Mutations in a nanobody directed at a microvirus nonstructural protein

The starting design is a 122-residue nanobody (VHH), modelled against the strands and adjoining loops of a nonstructural protein from an unclassified Microvirus. The target sequence may be only one domain of that protein. All structures and binding effects here are computed rather than measured, and they may be mistaken.

Target: MTKYLYAIHDKLAGIYSAPFALNPKTAQRTFDFMAKERNEQDCKDQRIVYLGMYDDETGTIVMTDTITEVYDLEKEWGRKHEN

Starting design: QVQLVESGGGLVQAGGSLRLSCAASGSISKFEFMGWYRQAPGKQRELVAVIDSDDFTLYADSVEGRSTISSDNAKNTVYLQLSSLKPEDTAVYYCNAIVSDRTNKRKYDKYWGQGTQVTVSS

Co-folded model of the target and the binder:
Amino acid sequence: MTKYLYAIHDKLAGIYSAPFALNPKTAQRTFDFMAKERNEQDCKDQRIVYLGMYDDETGTIVMTDTITEVYDLEKEWGRKHEN
Amino acid sequence: QVQLVESGGGLVQAGGSLRLSCAASGSISKFEFMGWYRQAPGKQRELVAVIDSDDFTLYADSVEGRSTISSDNAKNTVYLQLSSLKPEDTAVYYCNAIVSDRTNKRKYDKYWGQGTQVTVSS
Repeated sequence: MTKYLYAIHDKLAGIYSAPFALNPKTAQRTFDFMAKERNEQDCKDQRIVYLGMYDDETGTIVMTDTITEVYDLEKEWGRKHEN
Repeated sequence: QVQLVESGGGLVQAGGSLRLSCAASGSISKFEFMGWYRQAPGKQRELVAVIDSDDFTLYADSVEGRSTISSDNAKNTVYLQLSSLKPEDTAVYYCNAIVSDRTNKRKYDKYWGQGTQVTVSS
């Protein structure tokens, strides 16, 4: 099965988290949970980026040519905590 | 040994739409991913959209809701429908493919097209 590799990028610190692999069909649910359950300050400077694919049958990683933002934690935190 | 040829670019007014096509030819064993990148003048190349072999799609946040990637596996072609175009979408759009080697499943080859220009006027 092909999984997608992601990381959290802290734009203030300039640091990427350790990568994590998710099933792409359910990844949005995981991202939404992160935005809902984290505090505002943690989300303020953070985004989730796509890094590449992971083939969990062969152990092969194929990195994308560019790091791509796929979820803005700051924006989505605001949306999920609207009055 | 795969060739990717983009088409469908051109000049369009802001708010308009374009459909880009990328046809693949040559010795194709299996596509894992096909997708689109773009590069505006003076900017780094960025991913726009990708479609995998299970038809799952991933879009860059900057184009979410304004683009649709699709494939026609019978023609080895991938499409990018762009809508609500803005001057900021002006760029050369490149097709990309990742193909597995059927003999060595740990080998993957990346292929690029020559690019097609999209220009959005205000």

Numbering is sequential along each chain and follows no antibody scheme. The binder's CDR1 and CDR2 gather around target Y4, while CDR3 lies over target M53, D55, T60 and V62. The framework also takes part, meeting the target's T64–T66 loop and the strand that follows. Each mutant is built on and compared with the template, meaning the best design so far.

The first mutant, F33L, replaces a CDR1 ring that rests on target T2, Y4 and M53. Under F33L, the predicted affinity does not move appreciably, and the template stays. Leucine keeps only the Y4 contact, while binder E32 comes against M53. An aromatic ring appears dispensable here.

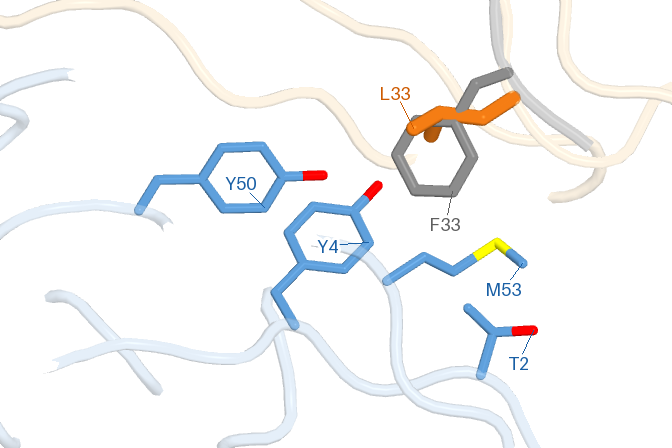
Binder F33L beside target T2, Y4, Y50 and M53, with the old side chain gray, the new one orange and target residues blue. Throughout, dashed lines are the polar contacts of just the one model drawn; some don't hold up in repeat predictions, and the text doesn't count them.

F33L/Y108K pairs that mutation with one in CDR3, where Y108 lies against target M53, T60 and V62 and hydrogen-bonds to D55. Provided both are present, the binder's hold is predicted to tighten, and this mutant becomes the template. K108 stays against T60 and V62 and forms a salt bridge with D55, while binder L33 reaches both Y4 and M53. Since F33L alone makes little difference, the new charge pair is the likely source of the gain, although Y108K is not tested by itself.

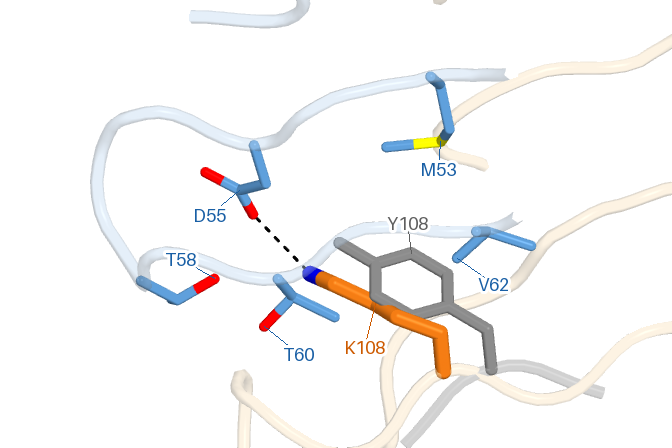
Binder Y108K with target M53, D55, T58, T60 and V62.

I51V shortens a CDR2 residue that only grazes target Y4. For this variant, the computed strength of binding persists, and the template is kept. Valine is just as peripheral. Small gains elsewhere, including a hydrogen bond from binder Y37 to the backbone of target D65, bring no clear benefit.

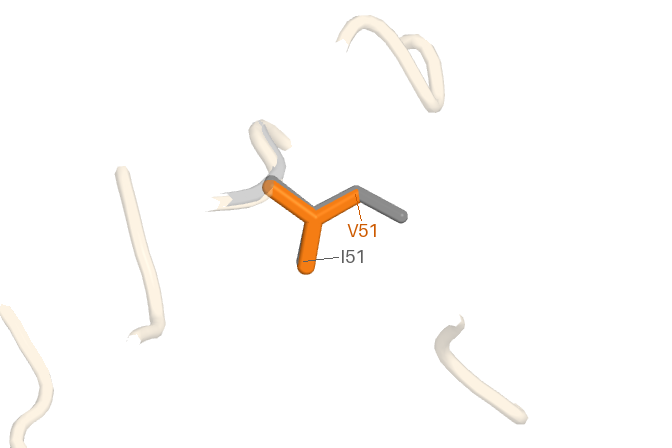
Binder I51V, with no target residue near enough to draw.

T57V swaps a hydroxyl for a methyl on another CDR2 residue at the fringe of target Y4. The binder bearing T57V is predicted to engage the target about as tightly as the template does, and is set aside. The contact remains marginal, suggesting that the hydroxyl matters little.

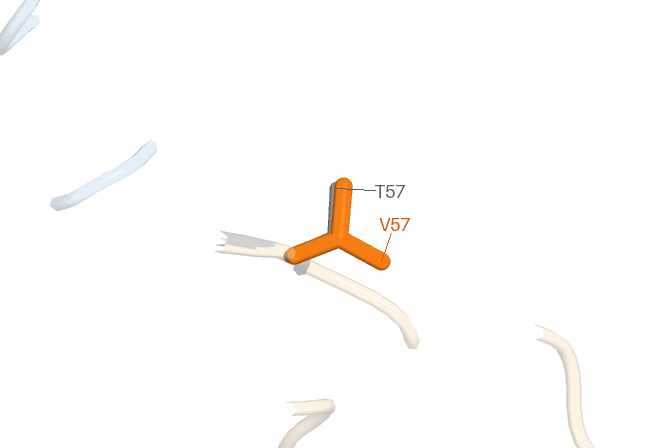
Binder T57V, with no target residue within drawing range.

I28D puts a negative charge at a CDR1 position that has no persistent contact with the target. Under I28D, the modelled affinity stays about level, so the template stands. Aspartate finds no partner either, which probably explains why so large a chemical change goes unnoticed.

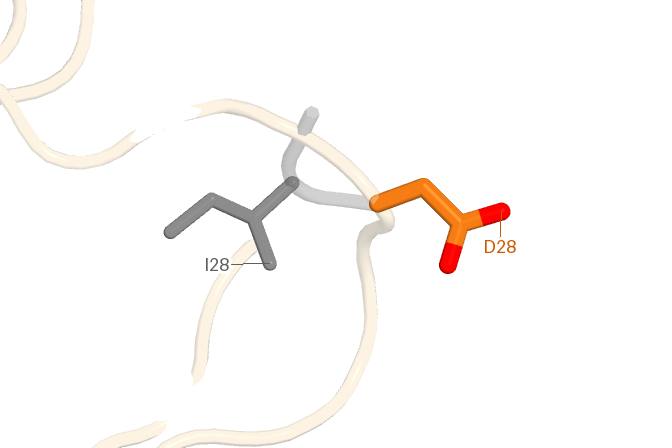
Binder I28D, with no target residue close enough to show.

V50I enlarges a CDR2 side chain that sits against target Y4. With this mutation present, the binder's grip is expected to hold roughly steady, and the template is unchanged. Isoleucine reaches target Y50 as well as Y4. There seems to be room for the extra carbon but little reward for it.

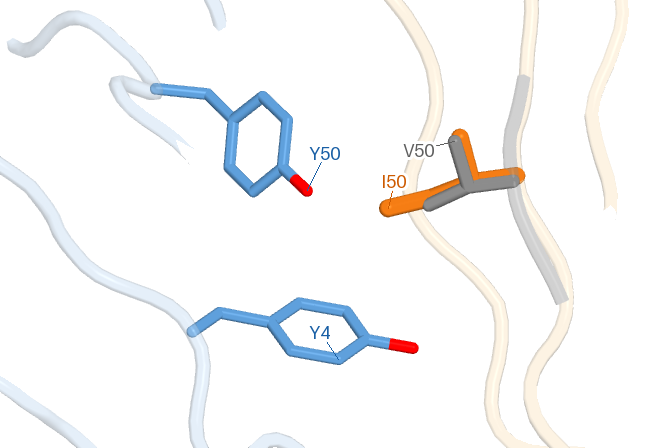
Binder V50I beside target Y4 and Y50.

Y59S removes a CDR2 ring that just brushes target V70. For the Y59S variant, predicted binding remains much the same, and the mutation is not kept. Serine has the same faint contact, so the ring probably adds little to the interface.

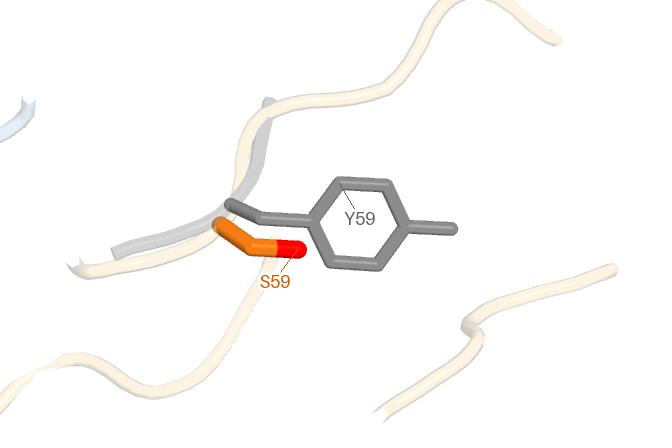
Binder Y59S, with no target residue near enough to appear.

D52P replaces a CDR2 aspartate that touches target T2 and hydrogen-bonds to Y4. The binder bearing D52P is predicted to engage the target less tightly than the template, which is retained. Proline lies against both residues, but the hydrogen bond goes, as does the contact of binder L33 with Y4. Its rigid ring and missing backbone NH may fit this part of the loop poorly.

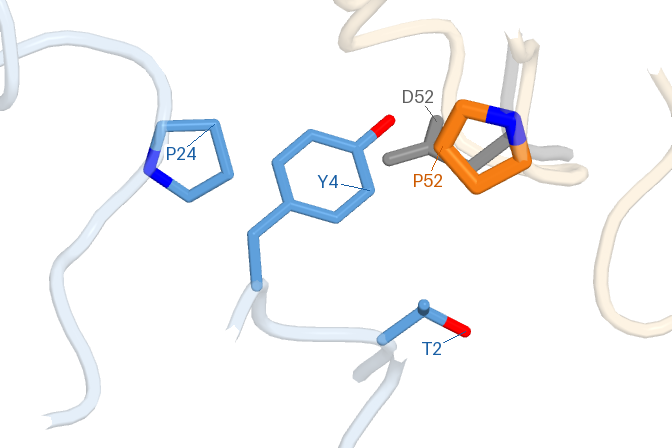
Binder D52P with target T2, Y4 and P24.

D52T puts threonine in place of the same aspartate next to target T2 and Y4. Under D52T, the computed affinity moves upward, and the mutation joins the template. Threonine sits against both residues, and binder V50 gains a backbone hydrogen bond to Y4. Proline also removes the charge, so neutrality alone is insufficient. The likely advantage is a small, uncharged side chain that leaves the backbone free to settle against the target strand.

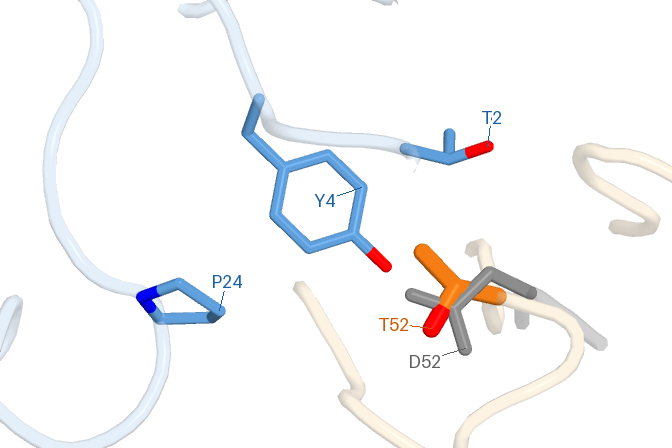
Binder D52T with target T2, Y4 and P24.

L58H alters a CDR2 leucine nested among target Y4, Y6, Y50 and V70. With histidine present, the binder's hold is predicted to loosen sharply, and the template stays. The model gives no reliable placement for this mutant, so its contacts cannot be read. A flat, polar ring is plausibly a poor match for this largely hydrophobic pocket.

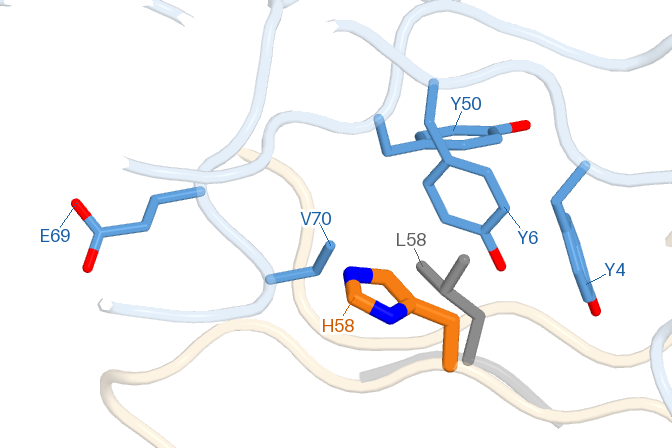
Binder L58H, laid onto the template's pose, with target Y4, Y6, Y50, E69 and V70.

F56N/L58T changes that leucine together with F56, which covers target M1, P24 and K25 and makes a backbone hydrogen bond to Y4. For this variant, the modelled strength of binding shrinks greatly, and neither mutation is kept. N56 loses only M1, while the threonine loses Y6 and V70, and binder V50 gives up its backbone bond to Y4. An underfilled pocket is a likely cause, but the two mutations cannot be separated.

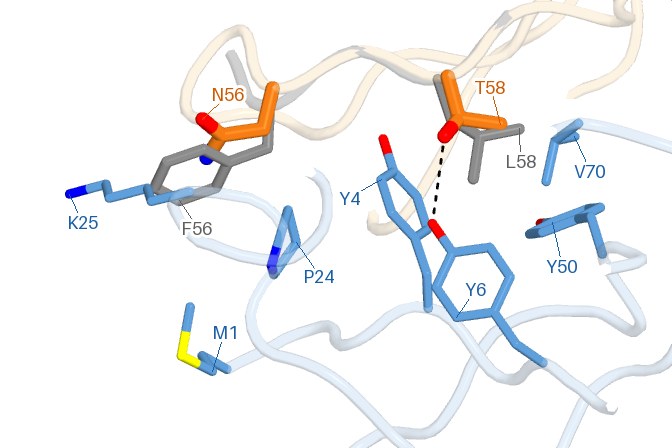
Binder F56N/L58T with target M1, Y4, Y6, P24, K25, Y50 and V70.

K108L replaces the lysine that lies along target T60 and V62 and pairs with D55. The binder bearing K108L is predicted to engage the target far less tightly than the template, and is dropped. No dependable pose emerges. Both tyrosine and lysine offer D55 a polar partner, whereas leucine cannot, which may account for the loss.

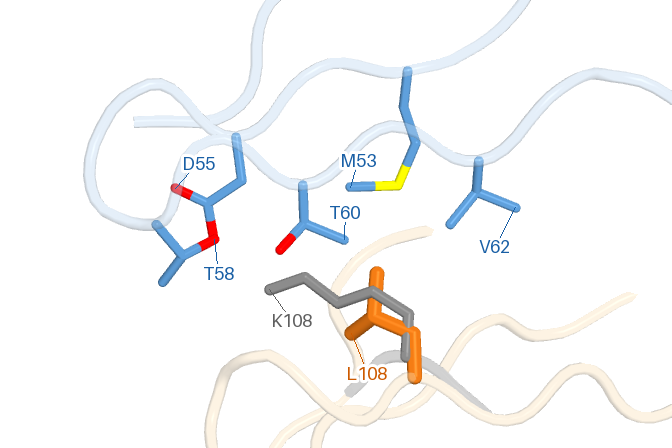
Binder K108L with target M53, D55, T58, T60 and V62.

T57P returns to the threonine that skims target Y4. Under T57P, the predicted affinity rises, and this mutant becomes the template. Proline makes the same marginal contact, so the contacts do not explain the result. It may restrain the backbone between binder F56 and L58 in a shape suited to binding, which threonine and valine would do less well.

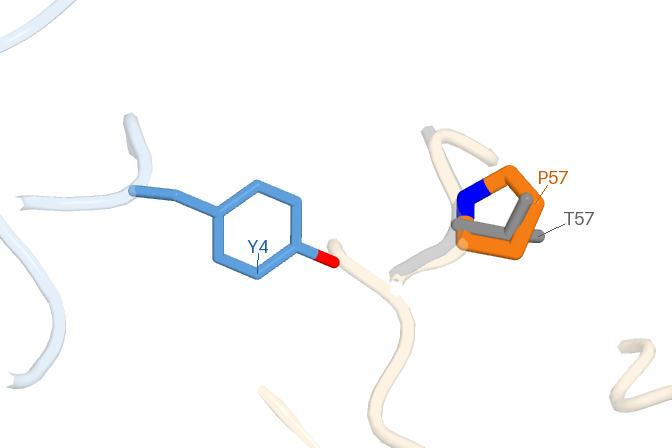
Binder T57P near target Y4.

L58I moves the branch point of the side chain enclosed by target Y4, Y6, Y50 and V70. With isoleucine present, the binder's hold is expected to weaken greatly, and the template stands. I58 keeps Y4 and Y50 and touches P24, but loses Y6 and V70. Binder V50 also loses its backbone bond to Y4, and binder T52 leaves T2. Because the two isomers are similarly hydrophobic, shape appears decisive.

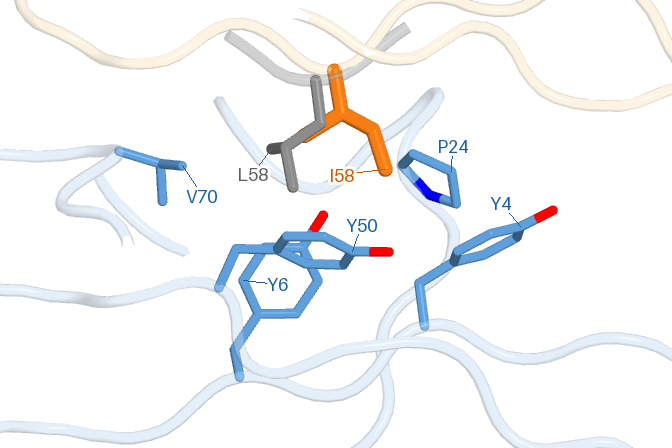
Binder L58I with target Y4, Y6, P24, Y50 and V70.

L58S/I98T combines another change in that pocket with one in CDR3, where I98 rests on target M53 and V62. For this variant, computed binding falls steeply, and the template is kept. T98 retains both contacts, but S58 touches only Y4, and the backbone bond from binder V50 disappears. New contacts elsewhere do not compensate. The emptied pocket would fit the other results at position 58, though I98T may contribute.

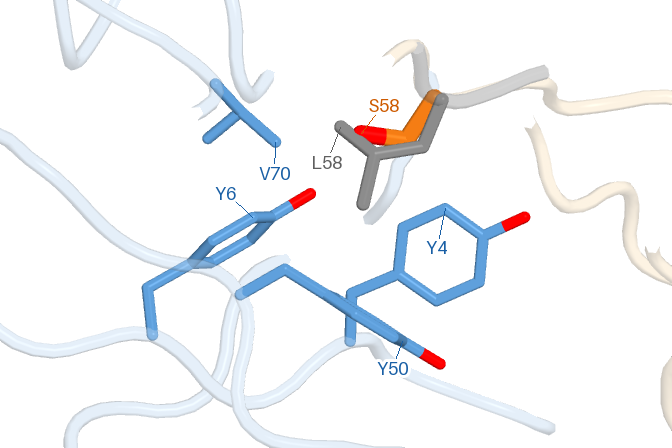
The L58S mutation of binder L58S/I98T, with target Y4, Y6, Y50 and V70.

L33Q introduces an amide where leucine lies against target Y4 and M53. The binder bearing L33Q is predicted to engage the target less tightly than the template, and is not adopted. Glutamine keeps M53 and hydrogen-bonds to target Y50, but leaves Y4. Phenylalanine and leucine both touch that ring, suggesting that nonpolar contact with it is worth more than the new bond.

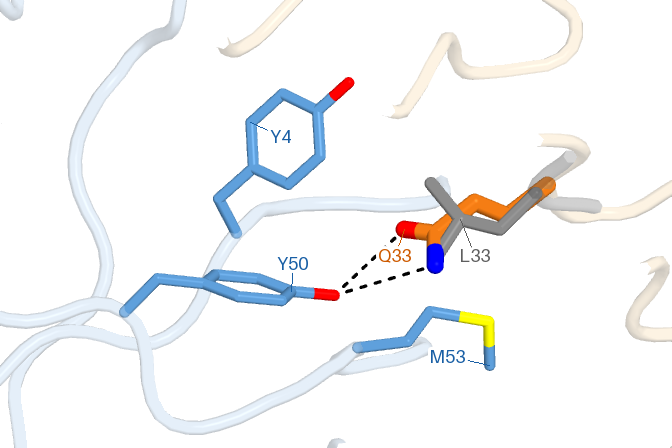
Binder L33Q with target Y4, Y50 and M53.

L58F places an aromatic ring where leucine meets target Y4, Y6, Y50 and V70. Under L58F, the modelled affinity moves far downward, and the template stays. Phenylalanine reaches the same residues, yet the backbone hydrogen bonds from binder V50 to target Y4 and from binder D61 to target E69 are lost. The bulkier ring probably props the surfaces apart.

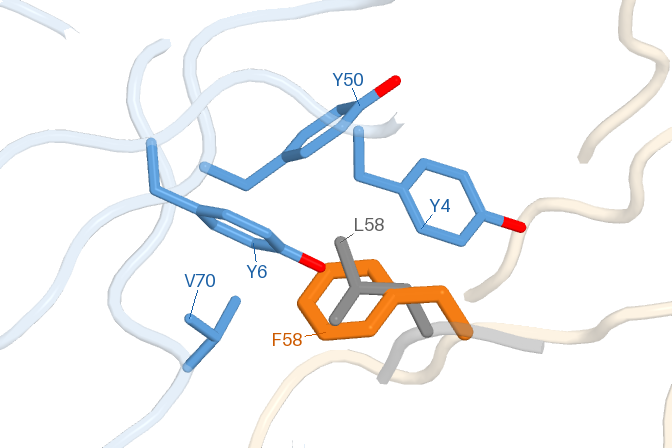
Binder L58F with target Y4, Y6, Y50 and V70.

V50F enlarges the valine that both leans on target Y4 and bonds to it through the backbone. With V50F present, the binder's hold is predicted to loosen, and the template is retained. The backbone bond survives, but the close side-chain contact does not. A site that accepts valine or isoleucine may be too cramped for a ring.

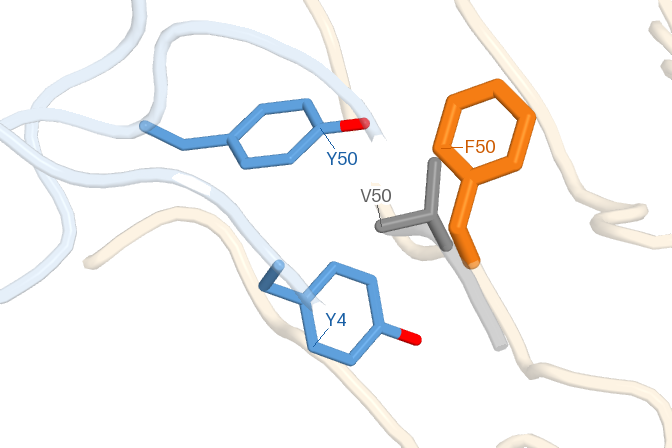
Binder V50F beside target Y4 and Y50.

P57M puts a long, flexible side chain in place of the proline at the edge of target Y4. For the P57M variant, the predicted strength of binding shrinks, so proline stays. Methionine is equally peripheral, and the contacts offer no explanation. The result is consistent with a loss of backbone restraint.

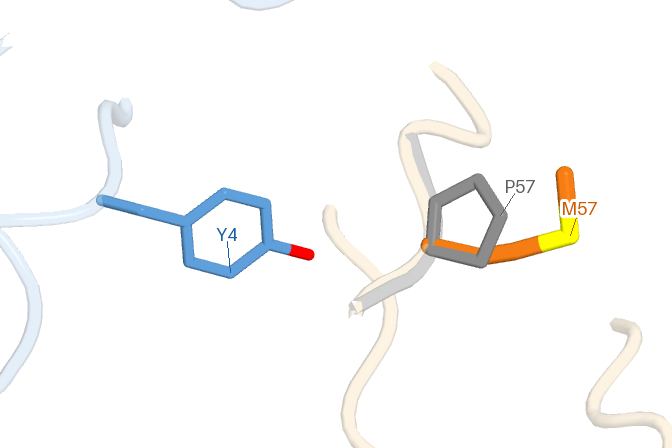
Binder P57M near target Y4.

The best design overall is F33L/D52T/T57P/Y108K. It is predicted to bind far better than the starting design, and its interface is modelled with confidence.

Final design: QVQLVESGGGLVQAGGSLRLSCAASGSISKFELMGWYRQAPGKQRELVAVITSDDFPLYADSVEGRSTISSDNAKNTVYLQLSSLKPEDTAVYYCNAIVSDRTNKRKKDKYWGQGTQVTVSS

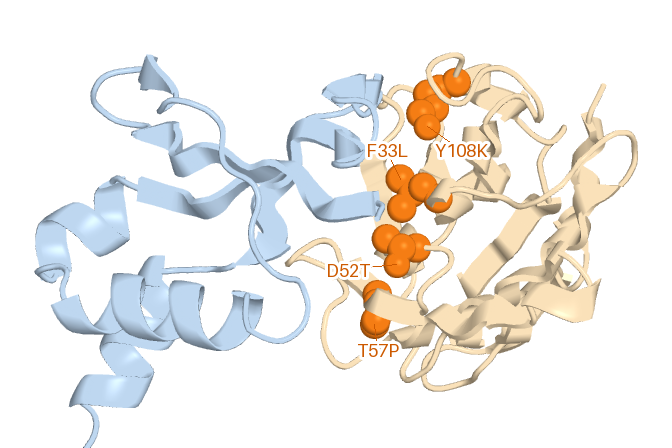
The final complex, with the target pale blue, the binder pale orange and the side chains that differ from the start as orange spheres.

The predictions favor a binder that fits closely around target Y4 and satisfies target D55. Position 58 needs leucine for the pocket of target Y4, Y6, Y50 and V70, as every replacement tried, alone or paired, is predicted to bind far more weakly. Around it, the models prefer leucine or phenylalanine at 33, valine or isoleucine at 50, threonine at 52 and proline at 57. At 108 they favor lysine, whose chain lies along target T60 and V62 while its charge meets D55.

Binder F56, I98 and K110 and framework residues Y37, L47, D61 and W112 also line the interface, but none is tested alone. Positions 28, 51 and 59 tolerate the changes tried. The predictions argue against reshaping position 58, and against glutamine at 33, a bulky ring at 50, proline at 52, methionine at 57 and a purely nonpolar side chain such as leucine at 108.